The target is a bacterial DDE-type integrase/transposase/recombinase, possibly a single domain of it.

Target sequence: QNLLNQKFNPDKPNQVWSTDFTYISIGYKKYVYLCAILDLYSRKCIAWKLSHHMDAKLACDTLELALNKRKIEETLLFHSDQGSQFKARELRKIIDDNTIMHSFSKPGYPYE

Starting antibody Fv, numbered sequentially along each chain: VH: QVQLVQSGAEVKKPGSSVKVSCKASGGTFSSRYVSWVRQAPGQGLEWMGGILSFFDVINYAQKFQGRVTITADESSAYMELSSLRSEDTAVYYCATDLPFRFLLALFYWGQGTLVTVSS VL: DIQMTQSPSTLSASVGDRVTITCRASQNIKKLLAWYQQKPGKAPNLLIYKASTLQTGVPSRFSGSGSGTEFTLTISSLQPDDLATYYCQQGRKLITFGQGTKVEVK

Backbone model:
């Protein structure tokens, strides 16, 4: 029941990528974080990475992995939540060095 | 094929504000990047800013940062320019990209709105 | 900001001439370059996008080429209807226009 999936339907790949962080339990009060990037045209996960830290490096590494897998010929919209890892200077540099427009979800509009 | 119709010409005094509207028919603004471009008499085209409202993406040209506000809904886009000066006398155009594309090219243009700023 | 520089600023040519307008970007814009035609008193019209793709309805005498930082609009055989000002525009980092090239028919 993802509102983005219901109302925005790209007609080719690499127009909109969505990203999200999730937690994976690996024991008692121990987690790793998964960053995944999906292409909203195919709903395919383009890239993912795990880390013990939910930080800008994880987001940057995942985005660079996705950019290495896909040829971006037109401006790409990269959609994320408003987490501090997605507002970091390191991520902004990757966005500025590529043909990417960064979009943030509104508070209270969860992806589902 | 979207058609863009803009509000009528305006005469304004220095220091005031102007709000120009752009109405879409045959399409919506929510899935399109909508730009505002101005052209002073005898001069070239100058991009002011743009909006992709579905994703709340708003961009302003540095020259206009702090004086321009761009908004849009499904069928209408607006550009408000404050602290007007005589140099702001120009024709103001709205223009859009294709839906669901971000070429950042301007496929469809409004007819233009003349704003005259004079004492 | 990416600056776009067109040359020449004005050109005068005869009907049937091959006309070439160039546009240089201050940074690599890949192929994210558009060309517009504007006739006096009218809104601009898109001619070419992605450097070389002709917009629907544009006569085949218009063509575009280039990538990176240098781009060319060519009119293979100038017609009287081509009296206009032509603008290039980059779309890689927001939007910036060139200063325009006025084409006059002799």
């Amino acid at each position: 029941q993802n509102l983005l999936n219901q109302k925005f339907n790209p007609d080719k790949p690499n127009q909109v990528w969505s990203t999200d962080f999730t937690y994976i339990s690996i024991g008692y009060k121990k987690y790793v974080y998964l960053c995944a990037i999906l292409d909203l045209y195919s709903r395919k996960c383009i890239a993912w990475k795990l880390s013990h830290h939910m930080d800008a490096k994880l987001a940057c590494d995942t985005l660079e992995l996705a950019l290495n897998k896909r040829k971006i010929e037109e401006t790409l919209l990269f959609h994320s939540d408003q987490g501090s890892q997605f507002k970091a200077r390191e991520l902004r540099k990757i966005i500025d060095d590529n043909t990417i427009m960064h979009s943030f979800s509104k508070p209270g509009y969860p992806y589902e | 094929q979207v058609q863009l119709v803009q509000s009528g010409a305006e005469v304004k005094k220095p220091g005031s504000s102007v709000k120009v509207s752009c109405k879409a028919s045959g399409g919506t603004f929510s899935s399109r990047y909508v730009s505002w471009v101005r052209q002073a008499p005898g001069q070239g085209l100058e991009w002011m800013g743009g909006i992709l409202s579905f994703f709340d993406v708003i961009n302003y040209a540095q020259k206009f940062q702090g004086r321009v506000t761009i908004t849009a809904d499904e069928s209408s886009a607006y550009m408000e320019l404050s602290s007007l000066r005589s140099e702001d006398t120009a024709v103001y155009y709205c223009a859009t990209d294709l839906p669901f594309r971000f070429l950042l090219a301007l496929f469809y243009w409004g007819q233009g709105t003349l704003v005259t700023v004079s004492s | 900001d990416i600056q776009m520089t067109q040359s020449p600023s004005t050109l005068s040519a005869s009907v049937g001439d091959r006309v070439t307008i160039t546009c240089r970007a201050s940074q690599n814009i890949k192929k994210l370059l558009a060309w517009y035609q504007q006739k006096p008193g009218k809104a601009p019209n898109l001619l070419i996008y992605k450097a070389s793709t002709l917009q629907t309805g544009v006569p085949s005498r218009f063509s575009g080429s280039g990538s990176g930082t240098e781009f060319t609009l060519t009119i293979s055989s100038l017609q009287p209807d081509d009296l206009a000002t032509y603008y290039c525009q980059q779309g890689r980092k927001l939007i910036t226009f060139g200063q325009g090239t006025k084409v006059e028919v002799k």

All structures and binding outcomes described here are computed predictions, not measurements.

## Design 1

Per the model, binding after heavy Phe100Asn, heavy Arg101Thr and light Lys50Arg falls far below that of the starting design, which remains the working design. In CDR-H3, heavy Phe100 originally rests against target Phe8, and heavy Arg101 forms a salt bridge with target Glu74, as does light Lys50 in CDR-L2. The variant has no reliable pose, but losing an aromatic ring and a positive charge together may explain the drop.

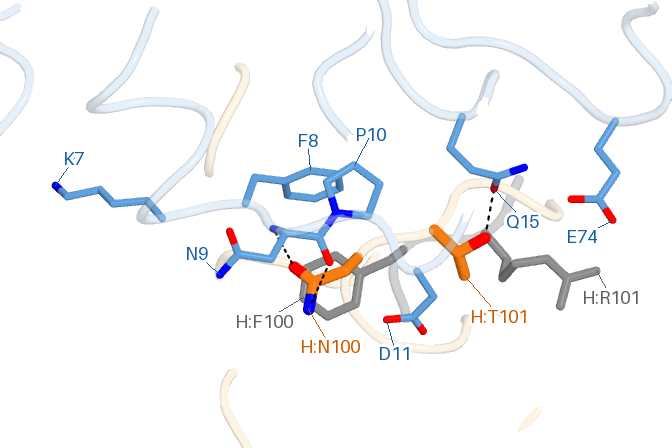
Heavy Phe100Asn and Arg101Thr near target Phe8, Gln15 and Glu74, with old side chains gray, new ones orange and target residues blue. Throughout, dashed lines are the polar contacts of just the one model drawn; the text goes by what most predictions agree on, which may be fewer bonds.

## Design 2

When heavy Ser31Thr, Phe54Tyr and Phe55Trp are applied, contact with the target should strengthen, and this becomes the working design. Heavy Thr31 in CDR-H1 sits against target Phe8, which the serine only grazed. In CDR-H2, heavy Trp55 retains the largely hydrophobic patch of target Phe8, Val16, Leu77 and His79 and extends to Leu40, although both new rings give up target Leu4. Fuller coverage of this patch may account for the gain, but no swap is isolated.

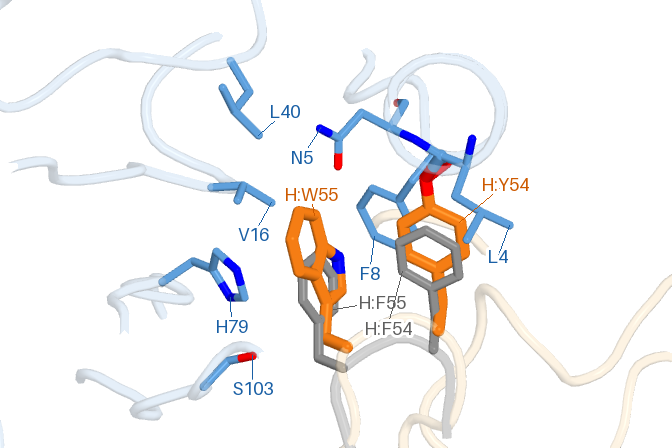
Heavy Phe55Trp and Phe54Tyr with target Leu4, Phe8, Val16, Leu40 and His79.

## Design 3

Heavy Phe100Leu, Arg101Tyr and Leu103Ile appear to impair predicted binding severely. In the working design, heavy Phe100 contacts target Phe8 and Asn9, while heavy Arg101 and Leu103 both meet target Glu74. The variant cannot be placed with confidence. Its new side chains keep much of the loop's bulk, but tyrosine cannot supply arginine's salt bridge.

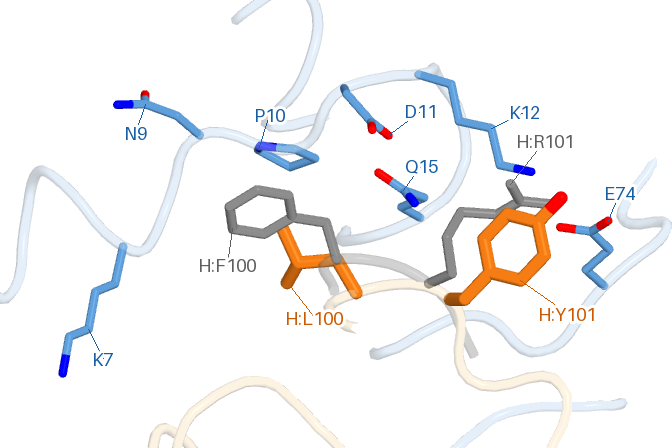
Heavy Phe100Leu and Arg101Tyr with target Asn9, Lys12, Gln15 and Glu74.

## Design 4

The heavy Tyr33Ile, Leu52Phe and Tyr54Asn variant, set against the working design, is a much weaker predicted binder. It removes the rings that heavy Tyr33 lays against target Met101 and heavy Tyr54 against target Lys7 and Phe8. It also enlarges heavy Leu52, which only just reaches target Phe8 and Leu77. With no dependable pose, lost aromatic surface and crowding both remain possible causes.

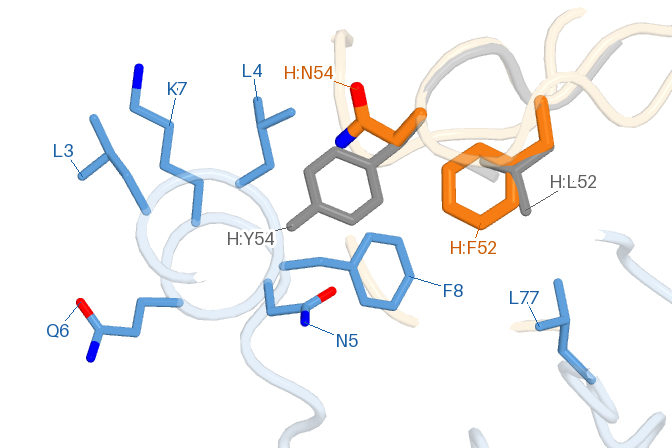
Heavy Tyr54Asn and Leu52Phe, overlaid on the earlier design's pose, near target Lys7, Phe8 and Leu77.

## Design 5

Heavy Thr31Asn, Tyr33Gly and Trp55Lys are expected to lower affinity for the target. Glycine leaves no side chain to meet target Met101, and asparagine is a more polar partner for target Phe8. Lysine brings a charge to the position where heavy Trp55 covers target Val16, Leu40 and Leu77. Burying that charge would probably be costly, although the new pose is uncertain.

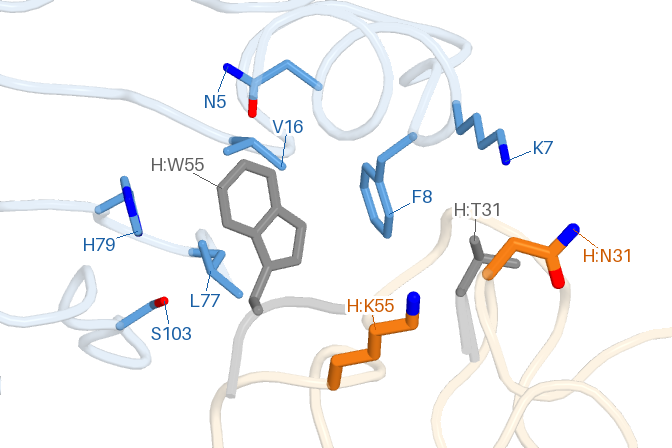
Heavy Trp55Lys and Thr31Asn, overlaid on the earlier design's pose, near target Phe8, Val16 and Leu77.

## Design 6

Modelled binding after heavy Arg101Glu, Phe102Ile and Leu104Gly moves sharply downward. Heavy Arg101 lies between target Lys12 and Glu74, so reversing its charge could relieve one repulsion but would turn the salt bridge into another. The other swaps shrink heavy Phe102, which spans target Phe8, Val16, Thr75 and Leu77, and remove the side chain of heavy Leu104 from target Met101. No trustworthy pose emerges to separate these effects.

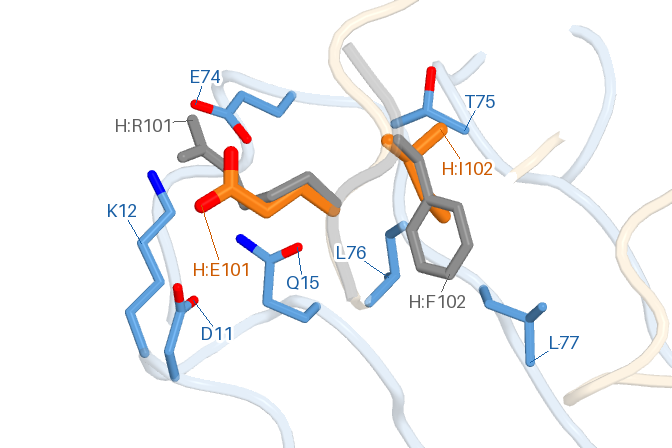
Heavy Phe102Ile and Arg101Glu, overlaid on the earlier design's pose, near target Lys12, Glu74, Thr75 and Leu77.

## Design 7

With heavy Thr31Ser, heavy Trp55Phe and light Lys93Arg, contact with the target should weaken. Light Arg93 in CDR-L3 keeps the lysine's hydrogen bond to the backbone of target Asp96. However, heavy Ser31 and Phe102 draw back from target Phe8, heavy Phe55 falls short of target Leu40, and heavy Tyr54 leaves target Lys7. These small losses may add up, although none can be singled out.

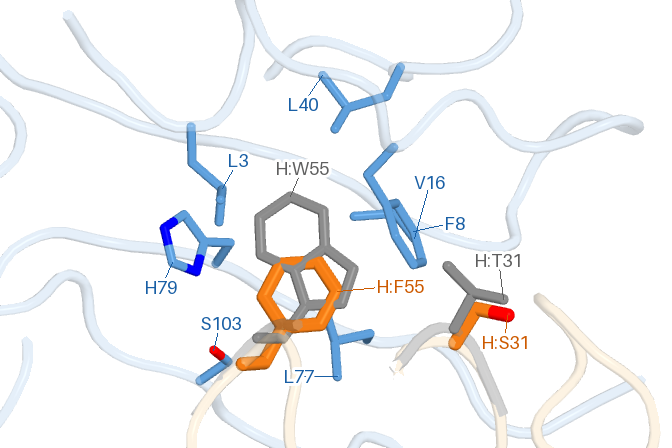
Heavy Trp55Phe and Thr31Ser with target Phe8, Val16, Leu40 and Leu77.

## Design 8

Heavy Tyr54Leu, Trp55Phe and Leu104Asp appear to impair modelled binding. The first swap takes a ring away from target Lys7 and Phe8, and the last puts a carboxylate where leucine meets the nonpolar target Met101. The pose is unresolved, but these seem likelier causes than heavy Phe55, which occupies its patch well in the starting design.

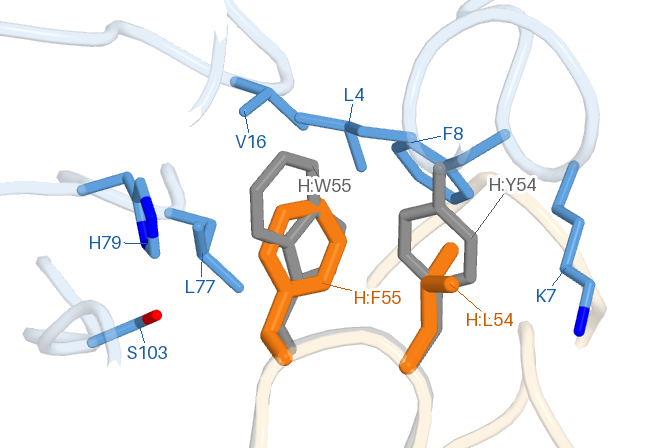
Heavy Trp55Phe and Tyr54Leu with target Lys7, Phe8, Val16 and Leu77.

## Design 9

The variant carrying heavy Arg101Tyr, light Lys50Tyr and light Arg92Leu is predicted to be a far weaker binder than the working design. Heavy Arg101 and light Lys50 can no longer pair with target Glu74. Leucine also lacks the donors with which light Arg92 hydrogen-bonds to target Thr99 and the Asp97 backbone. No convincing pose is found, consistent with a need for some of these polar anchors.

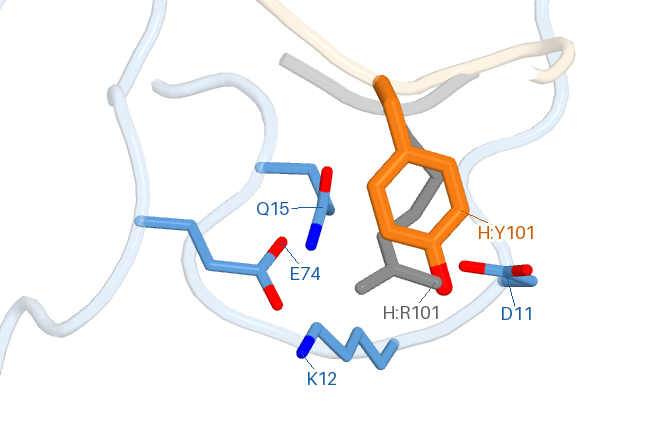
Heavy Arg101Tyr, overlaid on the earlier design's pose, near target Lys12 and Glu74.

## Design 10

Heavy Tyr54Phe, Trp55Phe and Phe100Gly are expected to leave affinity roughly intact, and the working design is retained. Both restored phenylalanines regain target Leu4, while heavy Gly100 only brushes target Phe8 and Gln15. Light Lys30 adds a hydrogen bond to the backbone of target Ile72. The ring at heavy 100 is thus dispensable in this setting, perhaps through compensation, which makes its loss a less likely sole explanation for designs 1 and 3.

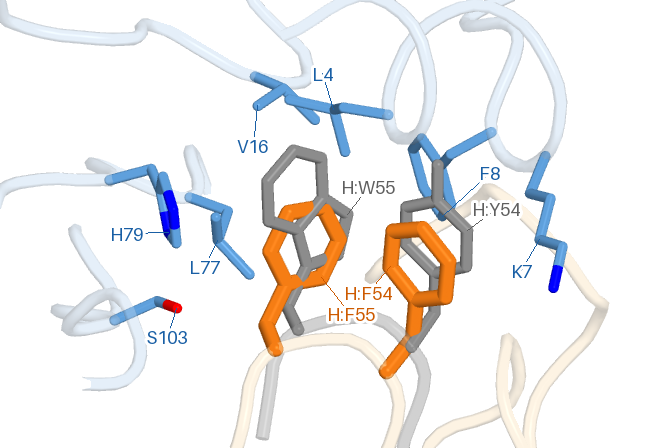
Heavy Trp55Phe and Tyr54Phe with target Leu4, Lys7, Phe8 and Leu77.

## Design 11

Per the model, binding after heavy Thr31Ser, heavy Asp56Asn and light Lys50His moves upward, giving a new working design. Heavy Asp56 was only marginally near target Lys106, whereas asparagine hydrogen-bonds to the backbone of target Phe104. Heavy Ser31 bonds to the backbone of target Lys7, a residue that also gains heavy Ser30 as a neighbor and a salt bridge with heavy framework Glu74. Light His50 gives up the salt bridge to target Glu74 but also removes a positive charge near target Lys12.

Heavy Leu52 now meets target Leu77, while some packing against target Phe8 and Leu40 is lost. The new polar contacts may outweigh those losses. Heavy Thr31Ser also occurs in design 7, so it does not decide the outcome alone.

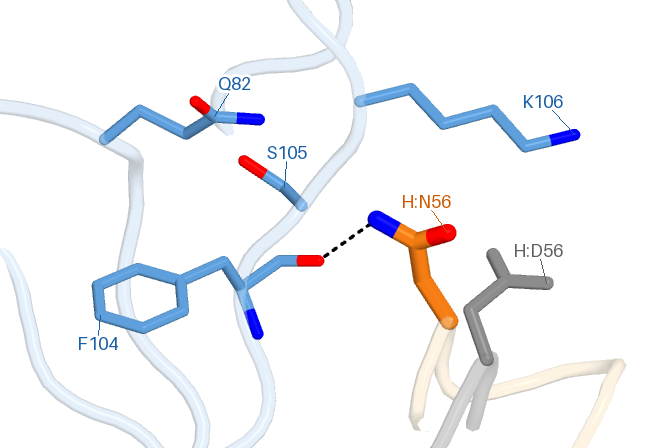
Heavy Asp56Asn with target Phe104, Ser105 and Lys106.

## Design 12

When heavy Ser30Thr and Ala105Gly are applied, contact with the target should strengthen, and both are carried into the working design. Their own contacts do not explain this: heavy Thr30 touches target Lys7 less than the serine did, and heavy 105 has no persistent contact before or after.

Elsewhere, heavy Phe100 returns to target Phe8, heavy Leu104 meets target Glu74, and light His50 hydrogen-bonds to the backbone of target Glu73, while heavy Phe102 releases target Val16 and Met101. Glycine's flexibility might let CDR-H3 settle differently, but neither swap is tested alone.

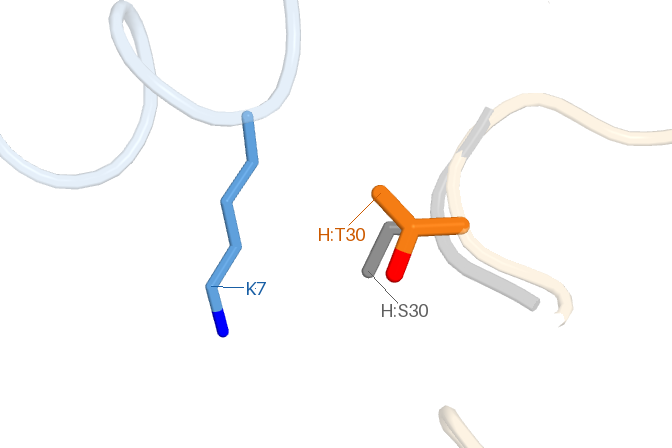
Heavy Ser30Thr beside target Lys7.

## Design 13

Heavy Tyr54Pro, heavy Leu103Asp and light Gly91Tyr appear to impair predicted binding greatly. Proline removes the ring facing target Phe8 and restricts the CDR-H2 backbone, while aspartate replaces a hydrophobic partner of target Met101. Tyrosine adds bulk where light Gly91 just approaches target Thr75. Any of these could matter, and the model offers no firm pose.

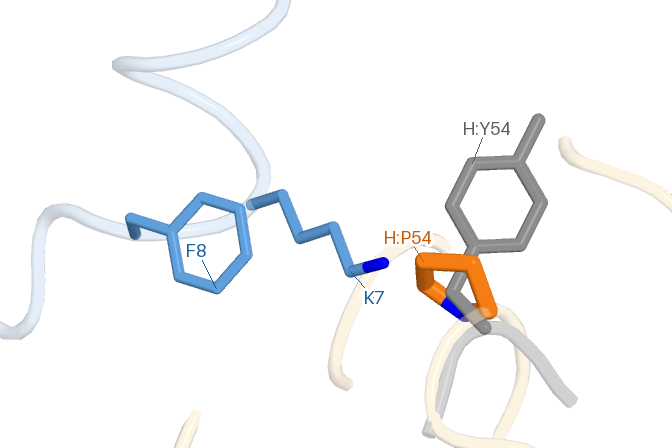
Heavy Tyr54Pro near target Lys7 and Phe8.

## Design 14

Set against the working design, the heavy Leu103Tyr, light Leu32Tyr and light Arg92Leu variant is a much weaker modelled binder. Larger, more polar rings replace the leucines against target Met101 and Thr99, respectively. Light Arg92 also surrenders its hydrogen bonds to the backbone of target Asp96 and Asp97. Poor fit and lost bonding are both plausible, since the variant's placement is unreliable.

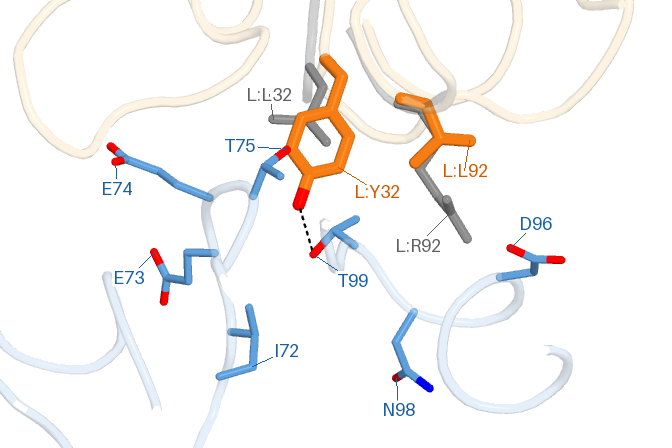
Light Leu32Tyr and Arg92Leu near target Thr75, Asp96 and Thr99.

## Design 15

Heavy Val57Trp, heavy Leu104Arg and light Arg92Leu are expected to lower affinity substantially. Heavy Val57 fits against target Met101 and Ser103, where tryptophan may be too large. Arginine at heavy 104 could in principle pair with neighboring target Glu74, but no credible pose supports this. Light Arg92Leu again accompanies a large drop, although always alongside other swaps.

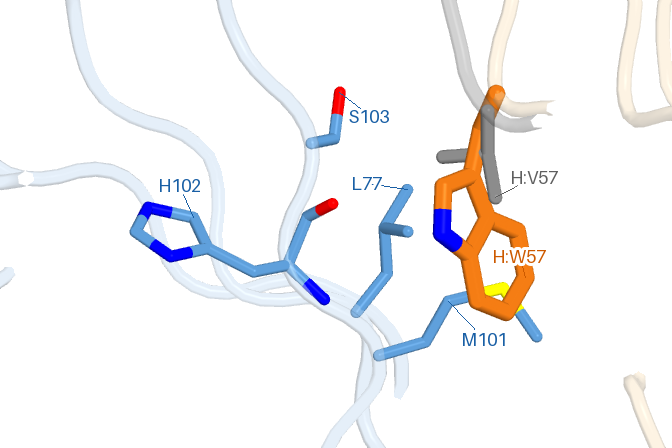
Heavy Val57Trp, overlaid on the earlier design's pose, near target Met101 and Ser103.

## Design 16

Predicted binding after heavy Ser31Val, Tyr54Ile and Trp55Leu moves steeply downward. Heavy Val31 and Ile54 both contact target Phe8, but heavy Leu55 keeps only target Phe8 and Leu77, losing Val16, His79 and the backbone hydrogen bond to Ser103. Heavy Asn56 also loses its bond to target Phe104, and heavy Leu52 and Phe100 leave target Leu77 and Val16, respectively. Hydrophobicity alone seems insufficient here; a broad ring may both fill the patch and position its neighbors.

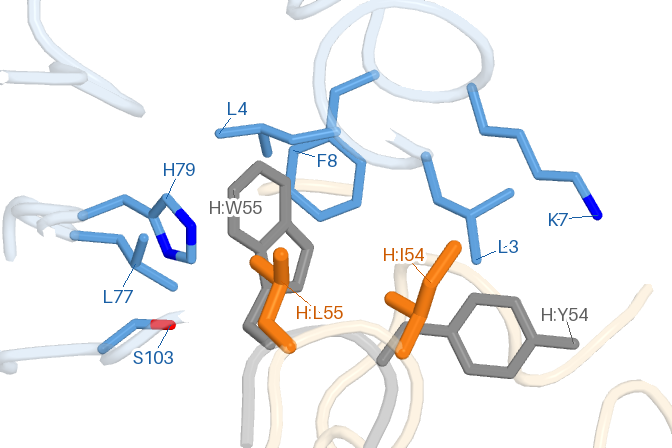
Heavy Trp55Leu and Tyr54Ile with target Phe8, Leu77, His79 and Ser103.

## Design 17

With heavy Leu52Ile, Leu103Val and Leu104Tyr, contact with the target should weaken markedly. Heavy Ile52 and Val103 only skim target Leu77 and Met101, which the leucines engaged. Heavy Tyr104 still meets target Glu74, but light His50 loses its bond to the target Glu73 backbone. New contacts from heavy Thr28 to target Lys7 and heavy Phe102 to target Met101 apparently do not compensate. Side chains that branch nearer the backbone may lack leucine's reach.

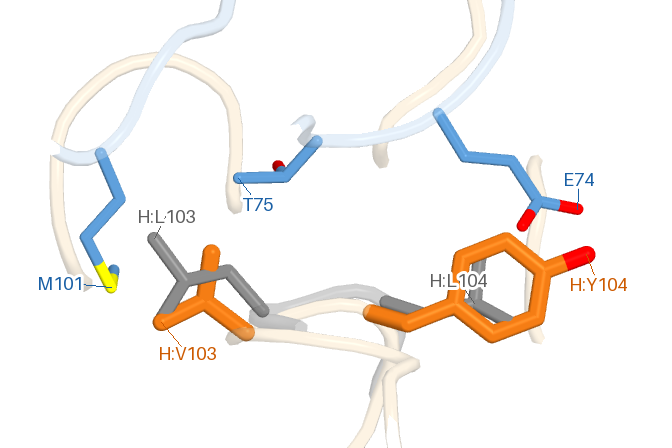
Heavy Leu103Val and Leu104Tyr with target Glu74, Thr75 and Met101.

## Final design and target preferences

Design 12 is the best overall, with a confidently modelled interface and far stronger predicted binding than the start. It carries heavy Ser30Thr, Phe54Tyr, Phe55Trp, Asp56Asn and Ala105Gly, plus light Lys50His.

Final sequence: VH: QVQLVQSGAEVKKPGSSVKVSCKASGGTFTSRYVSWVRQAPGQGLEWMGGILSYWNVINYAQKFQGRVTITADESSAYMELSSLRSEDTAVYYCATDLPFRFLLGLFYWGQGTLVTVSS VL: DIQMTQSPSTLSASVGDRVTITCRASQNIKKLLAWYQQKPGKAPNLLIYHASTLQTGVPSRFSGSGSGTEFTLTISSLQPDDLATYYCQQGRKLITFGQGTKVEVK

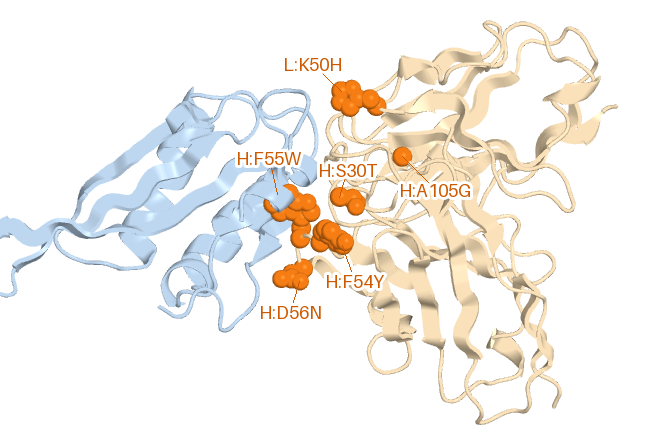
The final complex, with the target pale blue, the binder pale orange and side chains that differ from the start as orange spheres.

Because swaps are always grouped, preferences at single positions are inferences. The predictions favor aromatic coverage of target Phe8, Val16, Leu77 and His79, with Tyr or Phe at heavy 54 and Trp or Phe at heavy 55. Heavy Phe102 adjoins this patch, whereas the ring at heavy 100 can be spared in at least one setting. Around target Leu77 and Met101, they favor retaining heavy Tyr33, Leu52, Val57 and Leu103.

At the polar edges, the predictions favor heavy Arg101 paired with target Glu74, with heavy Leu104 alongside. They also favor hydrogen bonds to exposed target backbone: light Arg92 to Asp96 and Asp97, heavy Asn56 to Phe104, and light His50 to Glu73. The swaps to avoid are those that put nonaromatic residues at heavy 54 or 55, bring charge onto the hydrophobic surface, reshape the closely fitted leucines, or remove heavy Arg101 or light Arg92.